Client: The target is a bacterial Colicin D immunity protein domain-containing protein: MTLTTIPDELILLVTRYLEGALTLDEFEDAFITRTWDSDRLSHEQTKSFIYDVEHALVEHRAGLLSEEELRRELTWRIEQALMSMLDGAE

The starting binder is a nanobody, numbered sequentially along its chain: QVKLEESGGGLVQAGRSLRLSCAASEHLSSFLIVGWFRQAPGKERESVAVIFNLSGRISYADSVKGRFTISRDNAKKTLYLQMNSLKPEDTAVYYCAAIDLKPGLQRSWGQGTQVTVSS

The predicted pose of the binder on its target:
């Protein structure tokens, strides 16, 4: 896996949702808007992060995850991203 | 900018204990992540013990599980690492690091404290 840094703005957007500063609908709209065309321009780690967040959102809309389960999944993804910002990065 | 300062390092015999301290200029609860990292000569920096404030989860490197304990004193804005049953392979510079939301994602590293474990 290529080592890259996930953009701060994506991490912040998810974190704002998790802290209650955004509703789920506001978060989904903002996240999709920010990532709509990102596949062509993003590093591998960023692509994986975007995919994982979008997948969790899809599973929630499909009734496969409760919002509580969605929040736990997103929390885990943020924690992984935060670790990658510190491990071996500098 | 958040300031982090480590202390408590030194030379210690294998099998003994040491406690590291990290003094922060901000409340520890305001960080998204705060923890201990180390870098041994000729090796990459690795995580040792980390607190994730969003979940309250604590993560330890496999090599230190059961021997090291991370803890904090919020009133003193101090993070601790209790290192028991030290081994020569624990020899490294130990760093305190944190990520803070204000403003945005601010990464902060301490200057490091040397721990040397003699056989």
């Amino acid at each position: 896996m290529t080592l890259t840094t996930i953009p701060d703005e994506l991490i912040l957007l998810v974190t704002r949702y998790l802290e209650g500063a955004l509703t789920l609908d506001e978060f989904e709209d903002a996240f999709i808007t920010r990532t709509w065309d990102s596949d062509r321009l993003s590093h591998e780690q960023t692509k994986s992060f975007i995919y994982d967040v979008e997948h969790a959102l899809v599973e929630h809309r499909a009734g496969l995850l409760s919002e509580e389960e969605l929040r736990r999944e997103l929390t885990w993804r943020i924690e992984q991203a935060l670790m990658s910002m510190l491990d071996g990065a500098e | 900018q958040v300031k982090l300062e480590e202390s408590g390092g030194g030379l210690v015999q294998a099998g003994r204990s040491l406690r590291l301290s990290c003094a922060a200029s901000e409340h520890l609860s305001s960080f998204l992540i705060v923890g201990w990292f180390r870098q041994a000569p000729g090796k990459e920096r690795e995580s040792v013990a980390v607190i994730f404030n969003l979940s309250g989860r604590i993560s330890y490197a496999d090599s230190v599980k059961g021997r090291f304990t991370i803890s904090r004193d919020n009133a003193k804005k101090t993070l601790y690492l209790q290192m028991n049953s030290l081994k020569p392979e624990d020899t490294a510079v130990y760093y305190c690091a944190a990520i803070d939301l204000k403003p945005g994602l601010q990464r902060s590293w301490g200057q490091g404290t040397q721990v040397t474990v003699s056989s």

Consultant: The structures and effects I describe are computed by a prediction model, not measured, and real binding may differ.

Client: The first round is L28P, in the binder's CDR1. What does it do?

Consultant: Leu28 has no consistent contact with the target, and predicted affinity stays about level. Proline makes no lasting contact either, while binder Leu54 slips away from target Ile78. Position 28 probably lies too far from the interface to matter much. The starting design remains the incumbent, the best so far.

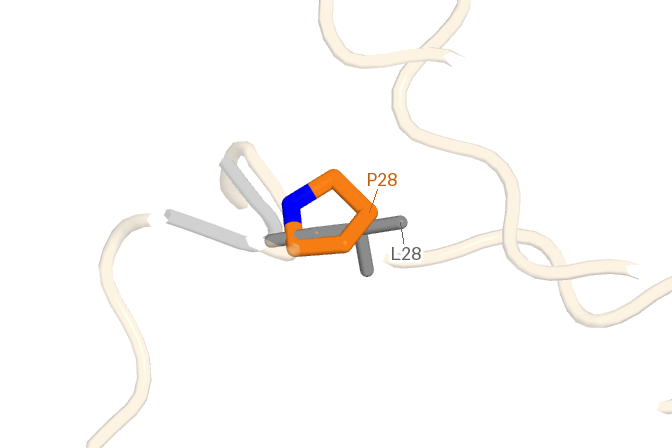
L28P, with no target residue near enough to draw; in the close-ups, old side chains are gray, new ones orange and target residues blue. Throughout, dashed lines are the polar contacts of just the one model drawn; a bond that most other predictions lack is treated as absent in the text.

Client: What about L105F, in CDR3?

Consultant: Leu105 rests against target Asp8, Ile11, Leu12 and Met85, a mostly hydrophobic patch. The substitution is expected to reduce affinity, so leucine stays. Phenylalanine reaches the same residues, and binder Phe37 picks up target Met83, so the contacts don't explain the drop. Perhaps a broad, rigid ring fits less comfortably here.

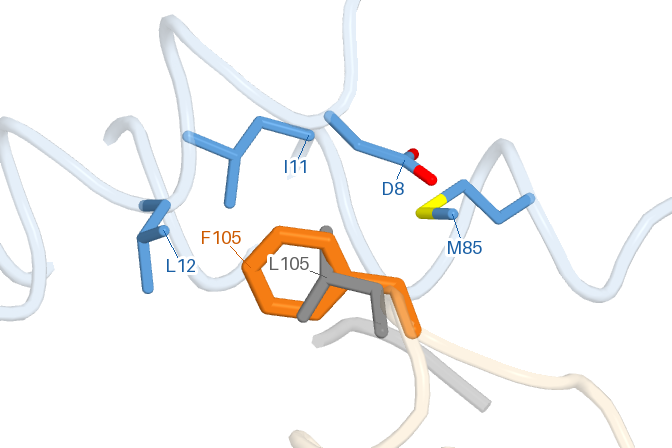
L105F beside target Asp8, Ile11, Leu12 and Met85.

Client: And V50D, which puts a charge in CDR2?

Consultant: Val50 touches target Met83. Predicted affinity hardly moves, and the incumbent stands. Aspartate keeps that contact. Burying a charge is usually costly, so the tolerance suggests that this position is partly open to water.

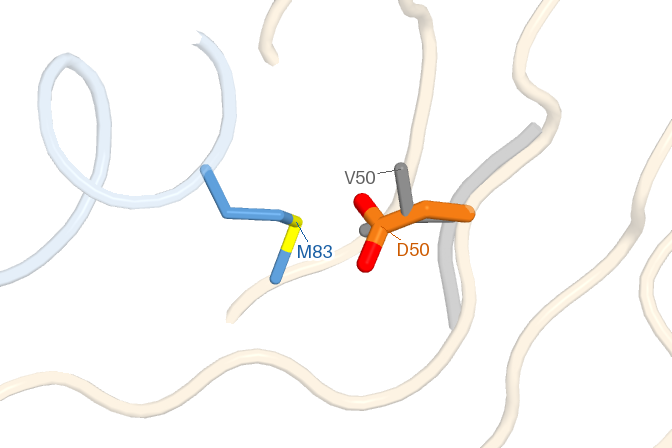
V50D next to target Met83.

Client: How does F52E fare, in the same loop?

Consultant: The ring of Phe52 lies against target Glu79 and Met83. With glutamate, predicted affinity falls, and we keep phenylalanine. The new side chain loses Met83 and brings its negative charge close to that of Glu79. Lost hydrophobic contact and repulsion probably both contribute, outweighing a new backbone hydrogen bond from binder Ser55 to Glu79.

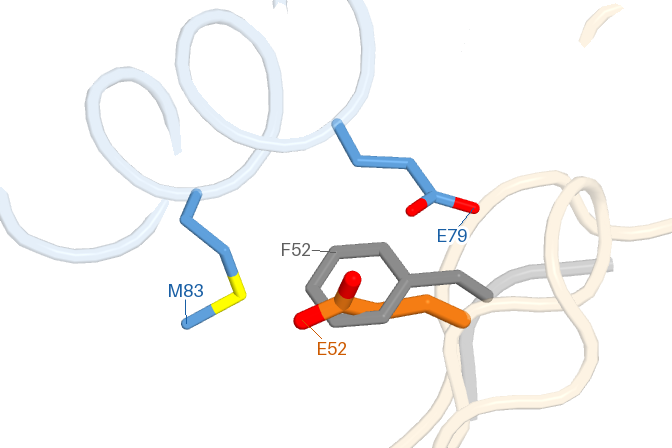
F52E with target Glu79 and Met83.

Client: What happens with I33V, in CDR1?

Consultant: Ile33 meets a hydrophobic stretch of target helix at Leu82, Met83 and Leu86. Affinity is expected to be much the same, so the incumbent is unchanged. The shorter valine holds both leucines but lets go of Met83. Binder Phe37 now reaches that methionine, and the backbone of binder Leu105 hydrogen-bonds to target Asp8, which may compensate.

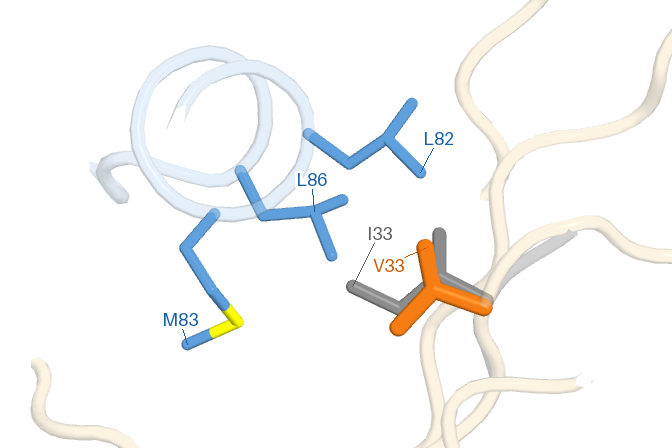
I33V facing target Leu82, Met83 and Leu86.

Client: Next is N53R, in CDR2.

Consultant: Asn53 has no lasting hold on the target. This substitution is expected to enhance affinity, and it becomes part of the incumbent. Arginine forms a salt bridge with target Glu19. Beside it, binder Leu54 gains contact with target Leu18 and Glu19, and the backbone of binder Ser55 hydrogen-bonds to target Glu79. The long, positive side chain probably reaches an acid that asparagine cannot, settling the loop against the target.

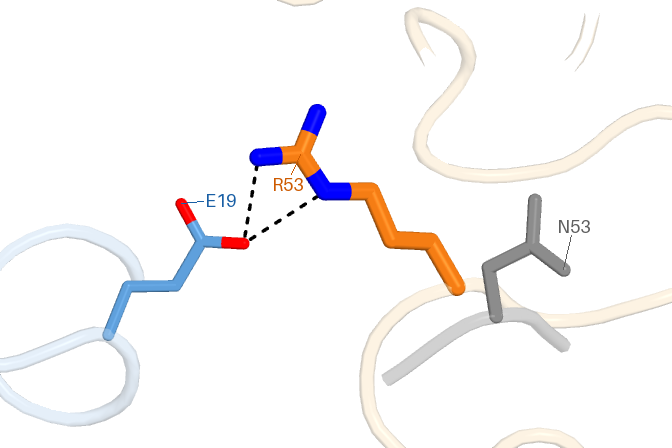
N53R and target Glu19.

Client: With Arg53 in place, what does S55K do nearby?

Consultant: Ser55 hydrogen-bonds to target Glu79 through both its side chain and its backbone. Predicted affinity falls with lysine, so serine stays. Lysine finds no stable partner, and the backbone bond from binder Ser47 to target Asp87 also goes. Binder Leu54 gains contact with target Thr75, and binder Arg57 with Glu79, apparently without making up the loss. A positive charge near an acid seems a poor exchange for short, well-placed hydrogen bonds.

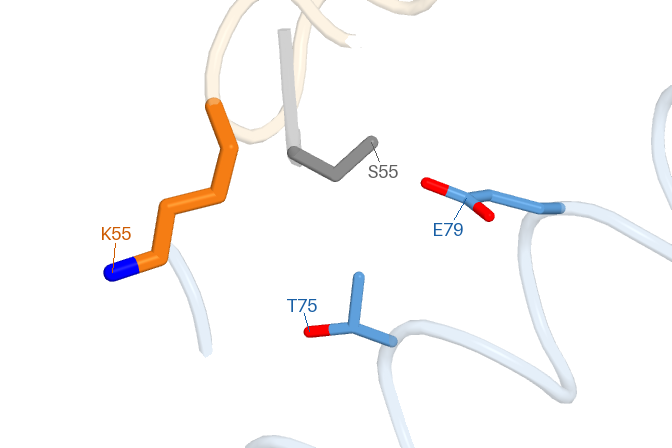
L

Client: And L105I, which swaps leucine for its isomer?

Consultant: Leu105 still sits among target Asp8, Ile11, Leu12 and Met85. Isoleucine is expected to reduce affinity and is not adopted. It keeps Asp8 and Met85 but loses Ile11 and Leu12. The salt bridge from binder Arg107 to Asp8 disappears, as does the bond from binder Ser47 to target Asp87. Isoleucine branches closer to the backbone, which may suit this patch less well.

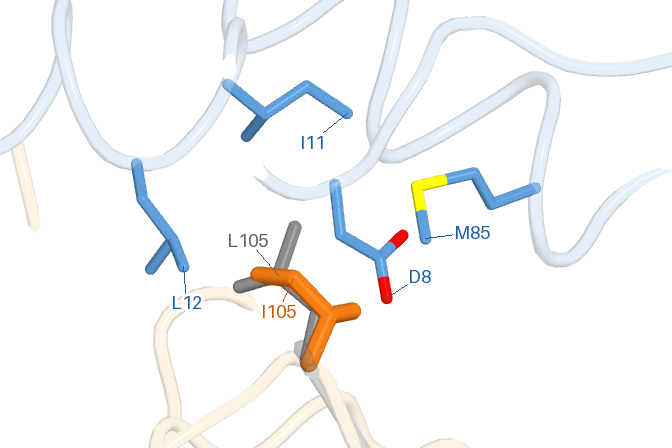
L105I with target Asp8, Ile11, Leu12 and Met85.

Client: What about the same swap in CDR1, L32I?

Consultant: In the incumbent, Leu32 touches target Thr15 and Leu82. The round leaves predicted affinity essentially unchanged, and leucine is retained. Isoleucine meets the same partners, so this spot seems less particular about branching.

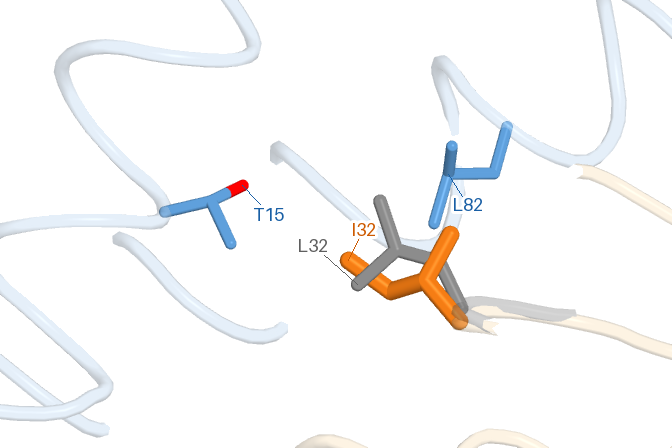
L32I beside target Thr15 and Leu82.

Client: How does F52V come out?

Consultant: Phe52, as before, covers target Glu79 and Met83. Predicted affinity falls sharply, and the incumbent holds. Valine touches only Glu79. Further off, binder Ala97 loses target Leu86, and binder Ser47 loses its bond to target Asp87. Valine brings no charge, so repulsion cannot be the whole story at this position. The likelier common factor is the missing ring against Met83.

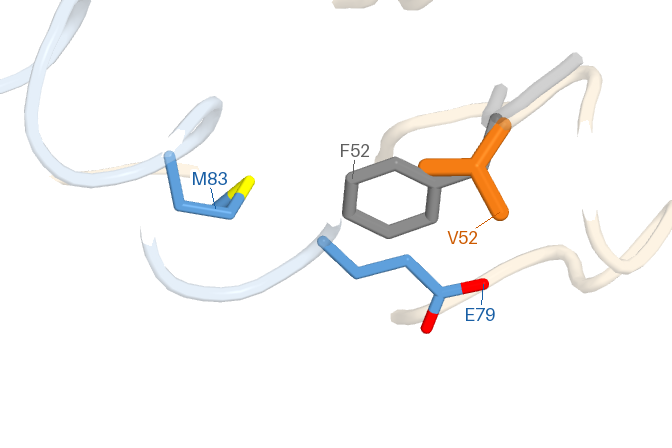
F52V near target Glu79 and Met83.

Client: What does V34I do, in CDR1?

Consultant: Val34 makes no regular contact with the target. No real change in affinity is expected, and valine stays. Isoleucine doesn't engage the target either, so its extra carbon presumably adds nothing to the interface.

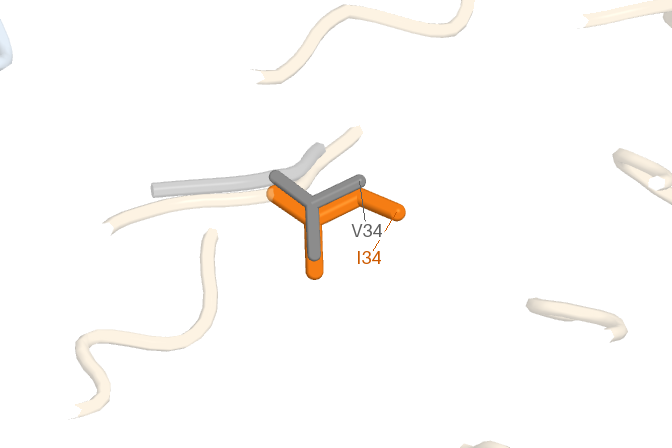
V34I, with no target residue close enough to show.

Client: And L101D, in CDR3?

Consultant: Leu101 only grazes target Leu12, Thr15 and Glu19. Predicted affinity rises, and Asp101 joins Arg53 in the incumbent. Aspartate itself just brushes Leu12. Binder Arg107 gives up its salt bridge with target Asp8, hydrogen-bonds to the backbone of target Met85 and leans against target Leu86. The bond from binder Ser47 to target Asp87 is lost.

These mixed changes don't clearly explain the gain. A polar residue may suit a position where leucine was poorly buried, or the loop may settle into a better arrangement.

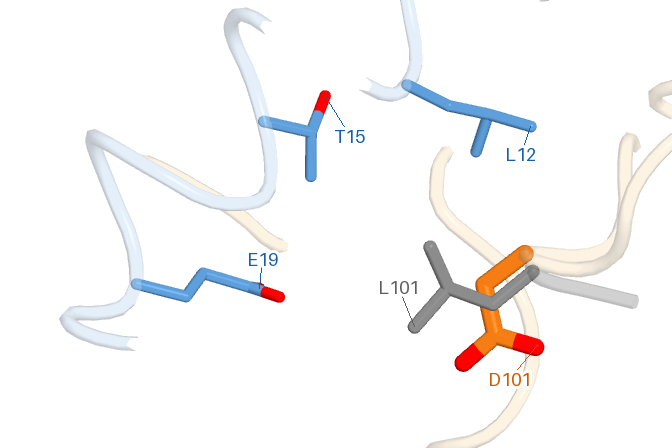
L101D with target Leu12, Thr15 and Glu19.

Client: What if L105I is made on this new incumbent?

Consultant: Leu105 has the same target partners, Asp8, Ile11, Leu12 and Met85. Once more, isoleucine is expected to reduce affinity and is set aside. This time it keeps them all and adds a backbone hydrogen bond to Asp8, while binder Asp101 comes close to the like charge of target Glu19. Lost contacts therefore cannot account for both isoleucine results. My inference is that the precise shape of leucine matters.

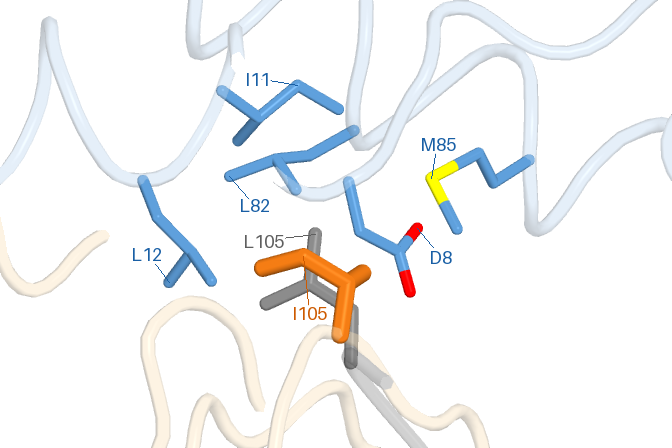
L105I among target Asp8, Ile11, Leu12, Leu82 and Met85.

Client: And L105K, with an acid so close by?

Consultant: Leucine there touches that acid, target Asp8, along with Ile11, Leu12 and Met85. The round brings a large fall in predicted affinity, so Leu105 remains. Lysine stays against Asp8 and bonds to it through the backbone, but forms no salt bridge and loses the hydrophobic partners. Its charged tip probably prefers water to this nonpolar patch.

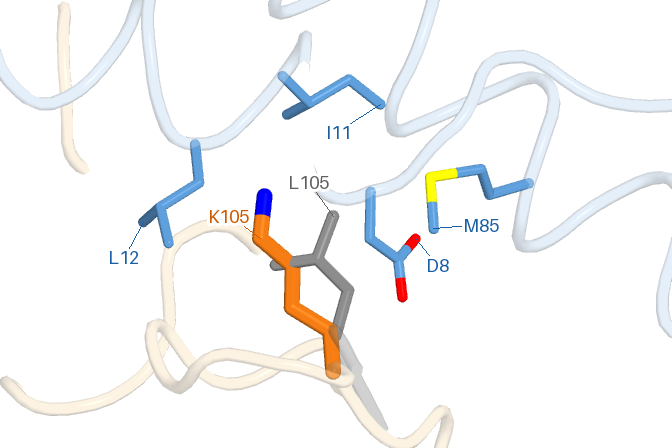
L105K alongside target Asp8, Ile11, Leu12 and Met85.

Client: What about a neutral, polar side chain in CDR2, F52N?

Consultant: It replaces the ring that spans target Glu79 and Met83. Predicted affinity falls, and phenylalanine is kept. Like glutamate and valine, asparagine touches Glu79 but misses Met83. That suggests the position needs a large hydrophobic surface able to reach the methionine.

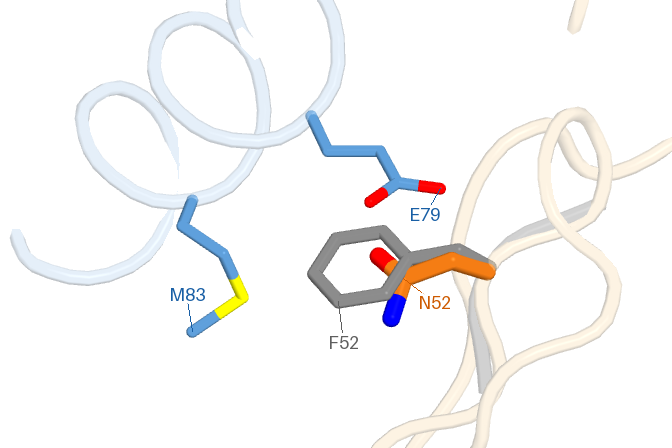
F52N with target Glu79 and Met83.

Client: How does P103D do, in CDR3?

Consultant: Pro103 makes only glancing contact with target Asp8 and Leu12. Affinity is expected to stay roughly where it is, and the incumbent carries on. Aspartate has no lasting target contact, and binder Asp101 moves near the like-charged target Glu19. Position 103 appears peripheral enough to take a charge.

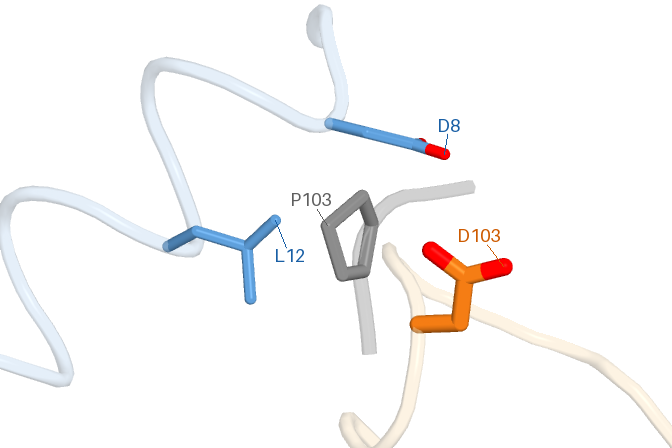
P103D near target Asp8 and Leu12.

Client: And L54G, in CDR2?

Consultant: Leu54 nestles against target Leu18, Glu19 and Ile78. Removing its side chain is expected to reduce affinity, so leucine stays. Glycine just skims Glu19, and the backbone bond from binder Ser55 to target Glu79 is lost. The likely costs are less hydrophobic burial and a floppier loop.

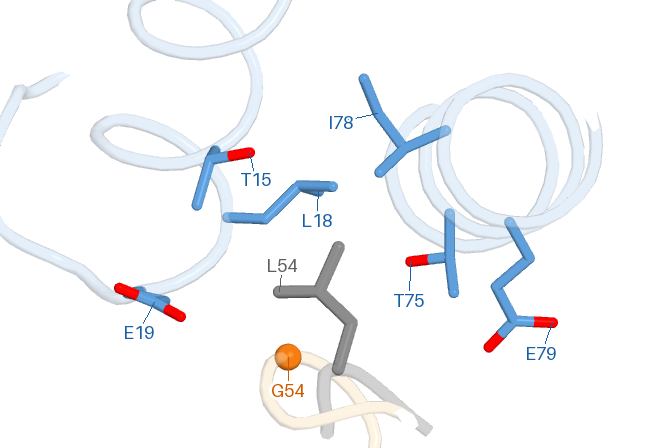
L54G with target Thr15, Leu18, Glu19, Thr75, Ile78 and Glu79.

Client: Which design is best overall?

Consultant: The one carrying N53R/L101D. Its predicted affinity is far above that of the starting design, and the interface is modelled with confidence.

Its sequence is: QVKLEESGGGLVQAGRSLRLSCAASEHLSSFLIVGWFRQAPGKERESVAVIFRLSGRISYADSVKGRFTISRDNAKKTLYLQMNSLKPEDTAVYYCAAIDDKPGLQRSWGQGTQVTVSS

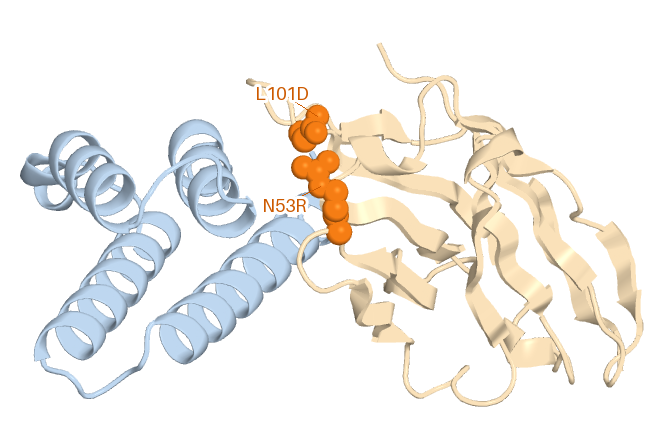
The final complex, with the target pale blue, the binder pale orange and the side chains that differ from the start as orange spheres.

Client: So what does this target want from a binder?

Consultant: The predictions favor hydrophobic cover for its helices, edged with polar partners for its acids. Binder Leu32, Ile33, Phe37, Val50, Ile99 and Trp109 together cover target Leu82, Met83, Met85 and Leu86, though positions 32, 33 and 50 accept the substitutions tried. Binder Phe52 is more demanding, with its ring preferred against target Met83. So is Leu105, against target Ile11, Leu12 and Met85, where even isoleucine and phenylalanine fall short. Position 54 favors a hydrophobic side chain reaching target Leu18 and Ile78.

Among the polar contacts, the predictions favor binder Arg53 paired with target Glu19, and a small hydrogen-bonding Ser55 at target Glu79, which also pairs with binder Arg57. Aspartate is preferred to leucine at the lightly engaged binder position 101, for uncertain reasons. The substitutions to avoid, on these predictions, are those that shrink binder Phe52 or Leu54, reshape Leu105, or put lysine at 55 or 105 merely because a target acid is nearby.